Designing a nanobody against ribosome-binding factor A

The target was ribosome-binding factor A from Actinomycetota: MSRGDRMRRINSILKEAIAEHVADLKDPRLGFVTITGVDANPDLRTARVFFSVLGSPEEKTSSLEALTAASSKIRTEIGQEIRMKYTPALTFVVDEAIERGAHIASILHEIEIADAAAREPDSD

The starting nanobody, numbered sequentially along its chain: EVQLQESGGGLVQAGGSLRLSCAASGSSLSIYSAGWYRQAPGKQREVVAVIYGDGSTKYVDSVKGRFTISRDNAKNTVYLQMNSLKPEDTAVYYCNVRFDTDEGYGEWGKGTLVTVSS

Computed backbone of the complex, before any changes:
């Protein structure tokens, strides 16, 4: 099974939908965030959602709390929009690589998303 | 409640400059944080610059040295000065303001289109 082509398309579709719903959140804990990537598991039951925050470490923590609290709502909303066999449960993760500058955020980093799985928080 | 109106977008050649404005009504911006976001065609909205209530600023790397966020408290307006514009800066630019919990979550403006031709 080709993981790259199918998963790249699924991740792109999820990223666009999730970003739209995050922009509409009304939680005061949410800082100035950008959704930077999505890494769905091939079984489509879970997905990691990477985000960056333009702000302090405290704003990263509060934004993670807000996104985590909204994850079930966002999952439900994207499940109504996207024709997929399953709608994955979402786990939000701070994208540390994007915050260190452009030279590490290269094309190679996206190819190695699977290797970043060792950093993931607990999933459902 | 706060209403936001962006202005200042338009068509500009690469290397040119534009200044975007975000005028607020309904509440003072002087103690709140504000951010500029942009959304290019087919992409998600991304933050580019933030000014905090204390006046400090932060930028994403792709705009550092080219863009400057500022605030004029007397006019209740947040600005984004964009210099050395590139075609990849083409996007709809949105203003967002963060309020404390007593006044609720901040609002979005309607956006202003910036087109940078090569």
């Amino acid at each position: 099974m080709s993981r790259g082509d199918r998963m790249r398309r699924i991740n792109s579709i999820l990223k666009e939908a999730i970003a739209e719903h995050v922009a509409d959140l009304k939680d005061p804990r949410l800082g100035f965030v950008t959704i930077t990537g999505v890494d769905a598991n091939p079984d489509l039951r879970t997905a990691r959602v990477f985000f960056s925050v333009l702000g302090s470490p405290e704003e990263k923590t509060s934004s993670l709390e807000a996104l985590t609290a909204a994850s079930s709502k966002i999952r439900t909303e994207i499940g109504q929009e996207i024709r997929m066999k399953y709608t994955p449960a979402l786990t939000f993760v701070v994208d540390e690589a994007i915050e260190r500058g452009a030279h590490i955020a290269s094309i190679l980093h996206e190819i190695e998303i699977a290797d970043a799985a060792a950093r993931e928080p607990d999933s459902d | 409640e706060v209403q936001l109106q962006e202005s200042g977008g338009g068509l500009v050649q690469a290397g040119g400059s534009l200044r975007l404005s975000c005028a607020a009504s309904g509440s003072s911006l002087s103690i709140y944080s504000a951010g500029w976001y942009r959304q290019a065609p087919g992409k998600q909205r991304e933050v580019v610059a933030v000014i905090y209530g204390d006046g400090s600023t932060k930028y994403v790397d792709s705009v550092k040295g080219r863009f400057t966020i500022s605030r004029d408290n007397a006019k209740n307006t947040v600005y984004l000065q964009m210099n050395s514009l590139k075609p990849e800066d083409t996007a709809v630019y949105y203003c967002n303001v963060r309020f404390d919990t007593d006044e609720g979550y901040g609002e979005w403006g309607k956006g202003t289109l910036v087109t940078v031709s090569s």

All structures and outcomes here were predicted by computer, and none was measured.

1. The first candidate changed the nanobody's S to I at position 33 in CDR1 and K to Y at position 58 in CDR2. S33 had rested against the target's F32, and K58 against its L54 and G55. The pair was predicted to weaken binding sharply, so the starting design remained the incumbent. No reliable pose emerged. Either larger side chain may have crowded the interface.

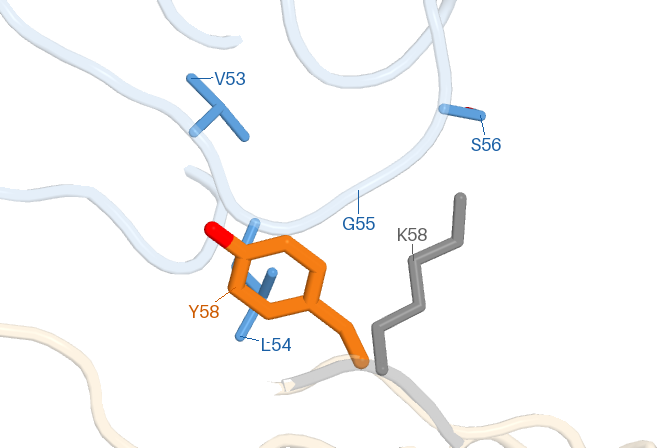
K to Y at position 58, overlaid on the earlier pose near target L54 and G55, with the old side chain gray, the new one orange and the target blue. Only one of the repeated predictions is pictured each time, with dashes for its possible hydrogen bonds; the text follows the consensus of the predictions, so the two can differ.

2. Next came K to V at position 58, replacing the lysine that lay along target L54 and G55. Predicted affinity was essentially unchanged, and the incumbent stayed. Valine kept the L54 contact without reaching G55, which suggests that lysine's carbon chain mattered more here than its charge.

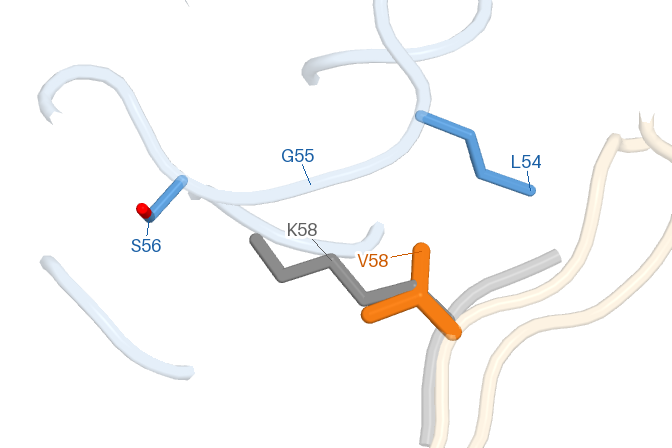
K to V at position 58, beside target L54, G55 and S56.

3. This candidate combined G to W at position 35 in CDR1 with Y to Q at position 105 in CDR3. G35 had only grazed target F32, while Y105 had leaned on target K26. A large drop in affinity was expected, and the edits were discarded. The pose was too uncertain to read. Tryptophan may not have fitted where glycine sat, or the tyrosine ring may have been missed.

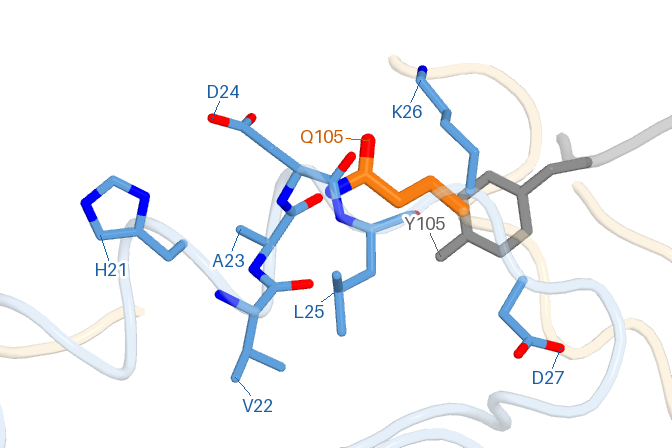
Y to Q at position 105, overlaid on the earlier pose near target D24, L25 and K26.

4. In CDR2, the edit was Y to H at position 52. The tyrosine had hydrogen-bonded to the target's L54 backbone and to E59, against which it also rested. The swap was predicted to leave binding about as it was, and it was not kept. Histidine retained only the E59 hydrogen bond, so a smaller polar ring seemed adequate.

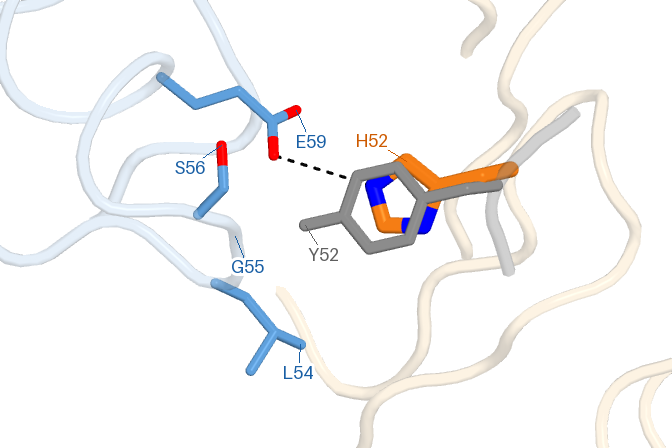
Y to H at position 52, with target L54, G55, S56 and E59.

5. The edit T to F at position 101 replaced a CDR3 residue that had just brushed target P28. It was predicted to destabilize the complex, and the incumbent held. Aromatic rings often stack well on proline, but no dependable pose was found, leaving the cause unclear.

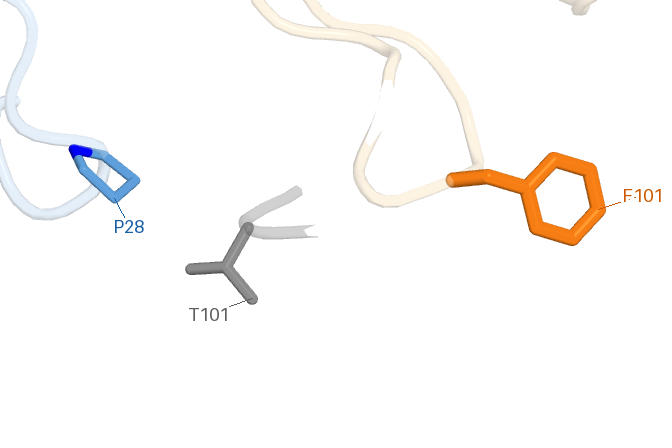
T to F at position 101, overlaid on the earlier pose next to target P28.

6. Also in CDR3 came R to G at position 98. The arginine had hydrogen-bonded to the target backbone at P28 and L30 and had lain against L30, G31 and F32. Binding was predicted to weaken, so R98 stayed. Although the new pose was uncertain, the likely reason is that glycine has no side chain to donate those bonds or cover that surface.

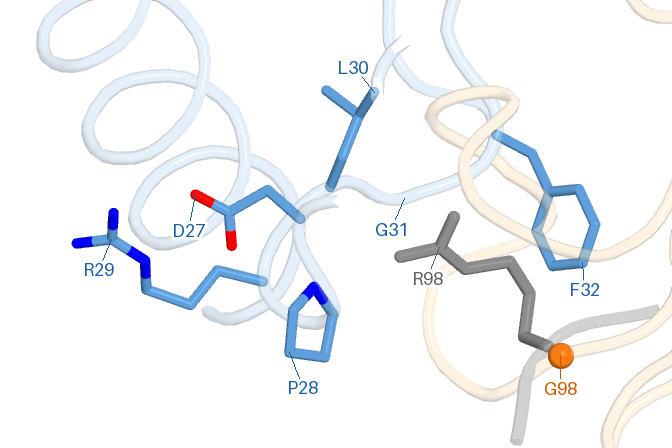
R to G at position 98, overlaid on the earlier pose along target D27 to F32.

7. Two edits came together: K to N at position 58, which had touched target L54 and G55, and T to D at position 101, which had skimmed target P28. They were expected to reduce affinity and were dropped. Both placed short polar groups near nonpolar residues, but without a trustworthy pose neither could be singled out.

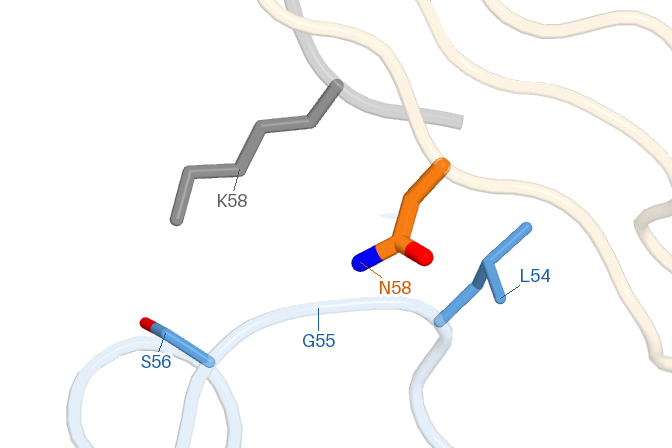
K to N at position 58, near target L54, G55 and S56.

8. This candidate made one CDR3 edit, G to H at position 106, where glycine had scarcely met target K26. It was predicted to strengthen binding greatly and became the incumbent. H106 used its backbone to hydrogen-bond to K26, formed another bond to the target's L30 backbone, and settled against L30 and F32. The nanobody gave up the contacts of Q44 with target A19 and R98 with target L30, along with Y52's hydrogen bond to target E59. Histidine probably filled unused space with a ring able both to pack and to hydrogen-bond.

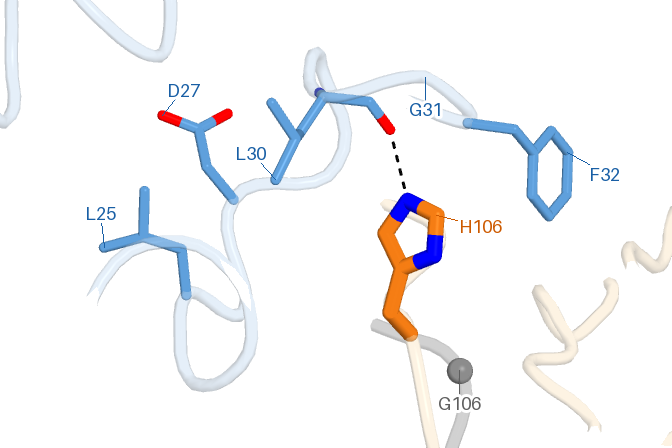
G to H at position 106, among target L25, D27, L30, G31 and F32.

9. With H106 in place, the edits were K to N at position 58 and Y to S at position 105. K58 still lay on target L54 and G55, while Y105 now touched target K26 only lightly. The candidate was predicted to destabilize the complex severely and was set aside. N58 reached only L54, and S105 made no lasting contact. Valine had lost G55 without harm, so that loss alone seems a poor explanation. Asparagine's polarity or the missing tyrosine ring may have mattered.

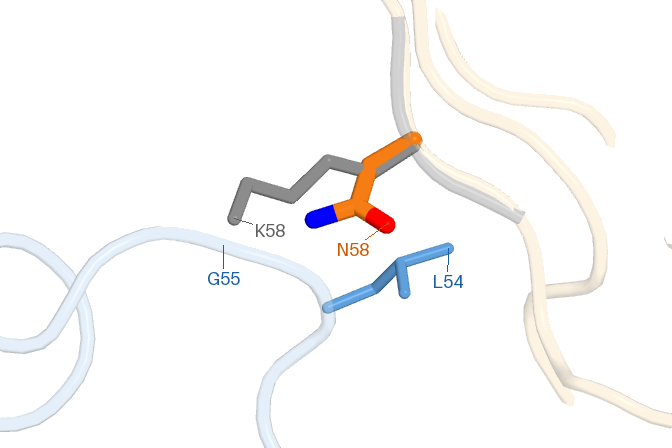
K to N at position 58, with the old binder overlaid on the new pose at target L54 and G55.

10. This CDR3 pair was N to T at position 96 and H to Q at position 106. N96 had rested on target F32, and H106 had engaged target K26, L30 and F32. Expected affinity fell steeply, leaving the incumbent in place. T96 still touched F32, but Q106 kept only the backbone bond to K26. The nanobody's S33 and V47 also lost F32, and R98 lost its bond to target P28. The grip around F32 appeared to loosen, through either edit or both.

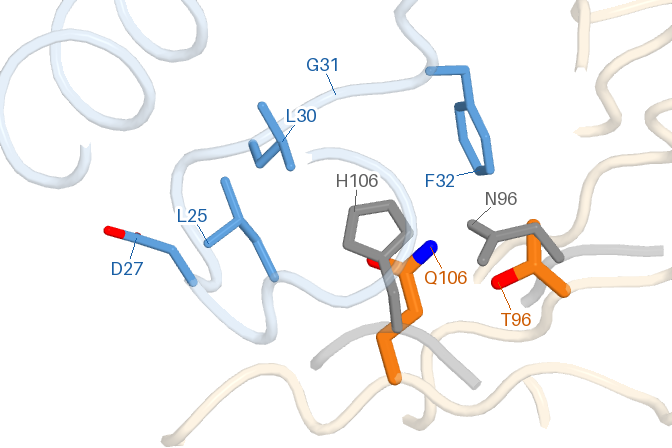
H to Q at position 106 and N to T at position 96, around target L30, G31 and F32.

11. Here K to N at position 58 accompanied H to M at position 106. The lysine had covered target L54 and G55, and the histidine had hydrogen-bonded to target K26 and L30 while touching L30 and F32. Binding was predicted to weaken greatly, and neither edit was kept. N58 touched only L54, while M106 lay on target G31 and F32 with no hydrogen bonds. Nonpolar bulk may not have replaced histidine's polar ring, though N58 could also have been responsible.

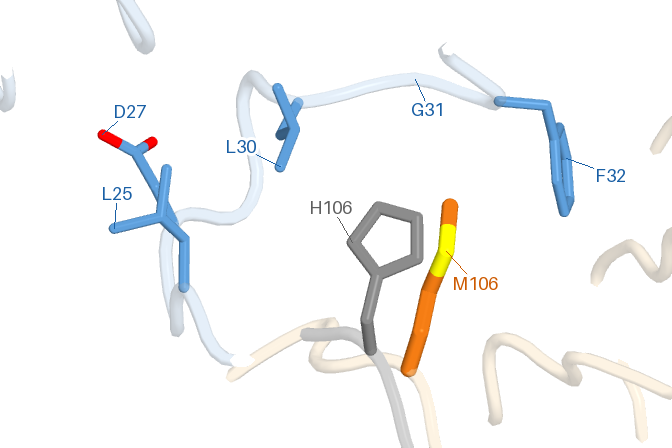
H to M at position 106, near target L30, G31 and F32.

12. The edit G to E at position 104 replaced a CDR3 glycine in faint contact with target K26 and P28. It was predicted to destabilize the complex substantially, so glycine remained. E104 gained packing on P28, but the nanobody's H106 lost its bond to target L30 and its contact with F32. Glycine allows backbone angles that other residues resist, and the loop may have needed that freedom.

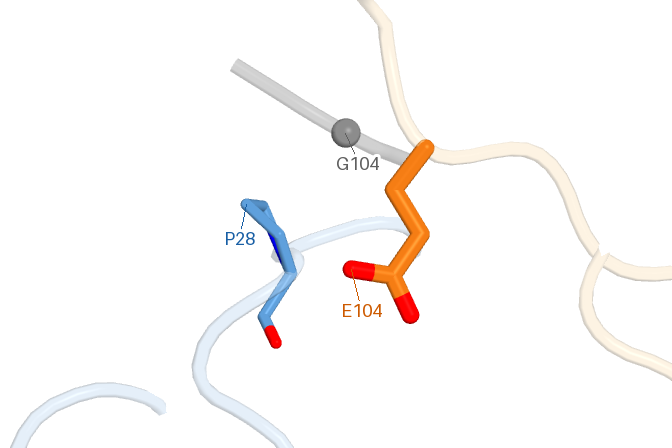
G to E at position 104, beside target P28.

13. Next was N to H at position 96, where asparagine had sat against target F32. The edit was expected to reduce affinity drastically and was not retained. No credible pose came out. Several nanobody side chains already surrounded F32, so there may have been no room for a ring.

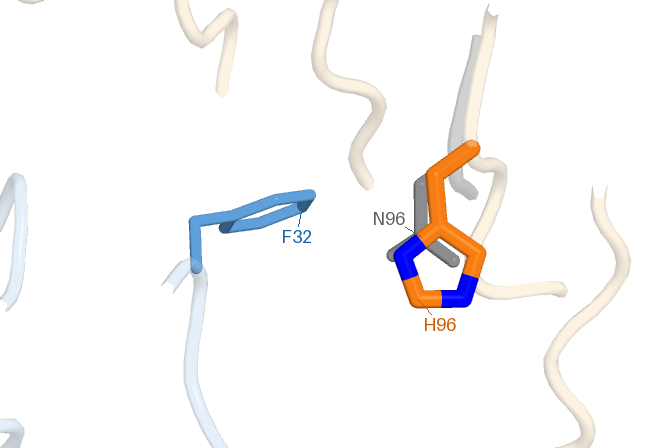
N to H at position 96, beside target F32.

14. This candidate paired K to H at position 58 with E to D at position 103 in CDR3. K58 had lain on target L54 and G55, and E103 had grazed target P28. Together they were predicted to strengthen binding, and both entered the new incumbent. H58 kept both contacts, while D103 lightly touched target K26, D27 and P28. H106 traded its L30 bond and F32 contact for packing on target D24 and a bond to the target's L25 backbone, and R98 lost its bond to target P28. CDR3 may have found a better fit, but neither edit could be credited alone.

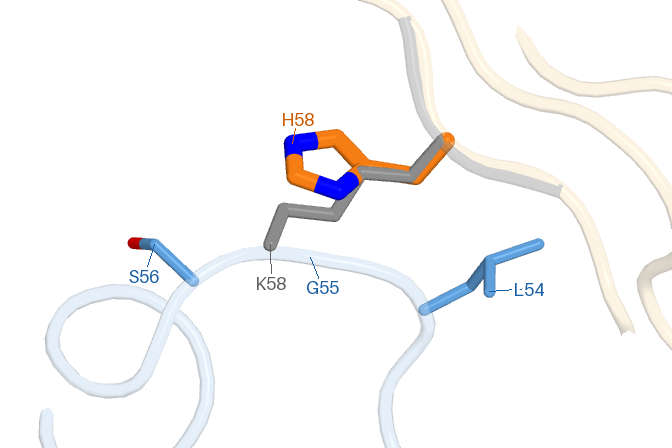
K to H at position 58, with the old binder overlaid on the new pose at target L54, G55 and S56.

15. The edits were H to N at position 58, which had rested on target L54 and G55, and D to G at position 103, which had brushed target K26, D27 and P28. A large loss of affinity was expected, and the incumbent stood. N58 kept only L54, and G103 faintly touched only P28. Y52 also lost contact with target F32, and H106 with target D24. Reduced coverage at position 58 or a looser CDR3 could have accounted for it.

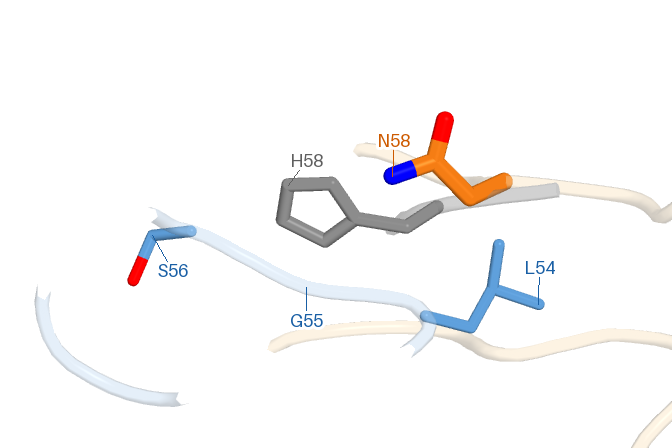
H to N at position 58, near target L54, G55 and S56.

The best design overall was candidate 14, carrying H58, D103 and H106. It had a confidently modelled interface and was predicted to bind far more strongly than the start: EVQLQESGGGLVQAGGSLRLSCAASGSSLSIYSAGWYRQAPGKQREVVAVIYGDGSTHYVDSVKGRFTISRDNAKNTVYLQMNSLKPEDTAVYYCNVRFDTDDGYHEWGKGTLVTVSS

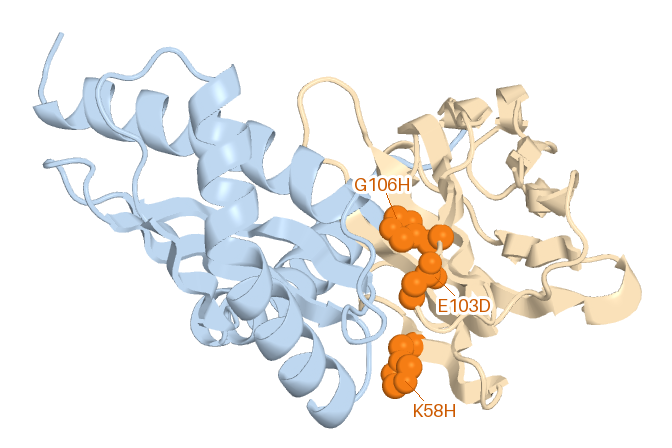
The final complex, with the target pale blue, the nanobody pale orange and the side chains that differ from the start as orange spheres.

The predictions favor a binder that encloses the target's F32 and L54, two hydrophobic strand residues. The nanobody's S33, Y37, V47, V50, Y52, N96 and R98 surrounded F32, while V47, V50, H58 and V60 covered L54. Position 58 accommodated lysine, valine or histidine, all able to offer a packing surface, and position 52 accepted either polar ring tried.

They also favor hydrogen bonds to the target's exposed backbone. Framework residues Y37, V47 and W108 bonded to target V33, T34 and A23, respectively, and Y52 to target L54. In CDR3, the long donor side chain of R98 reached target L30 and G31, while Y105 rested on target K26. Histidine at 106 gave the clearest gain, probably because it could both pack and hydrogen-bond along the target's D24 to F32 stretch.

The predictions argue against removing R98, putting histidine at 96 or phenylalanine at 101, and replacing G104 with glutamate. Asparagine at 58, larger residues at 33 and 35, and replacements for Y105 or H106 also fared poorly, though only in paired edits, so their individual costs remain uncertain.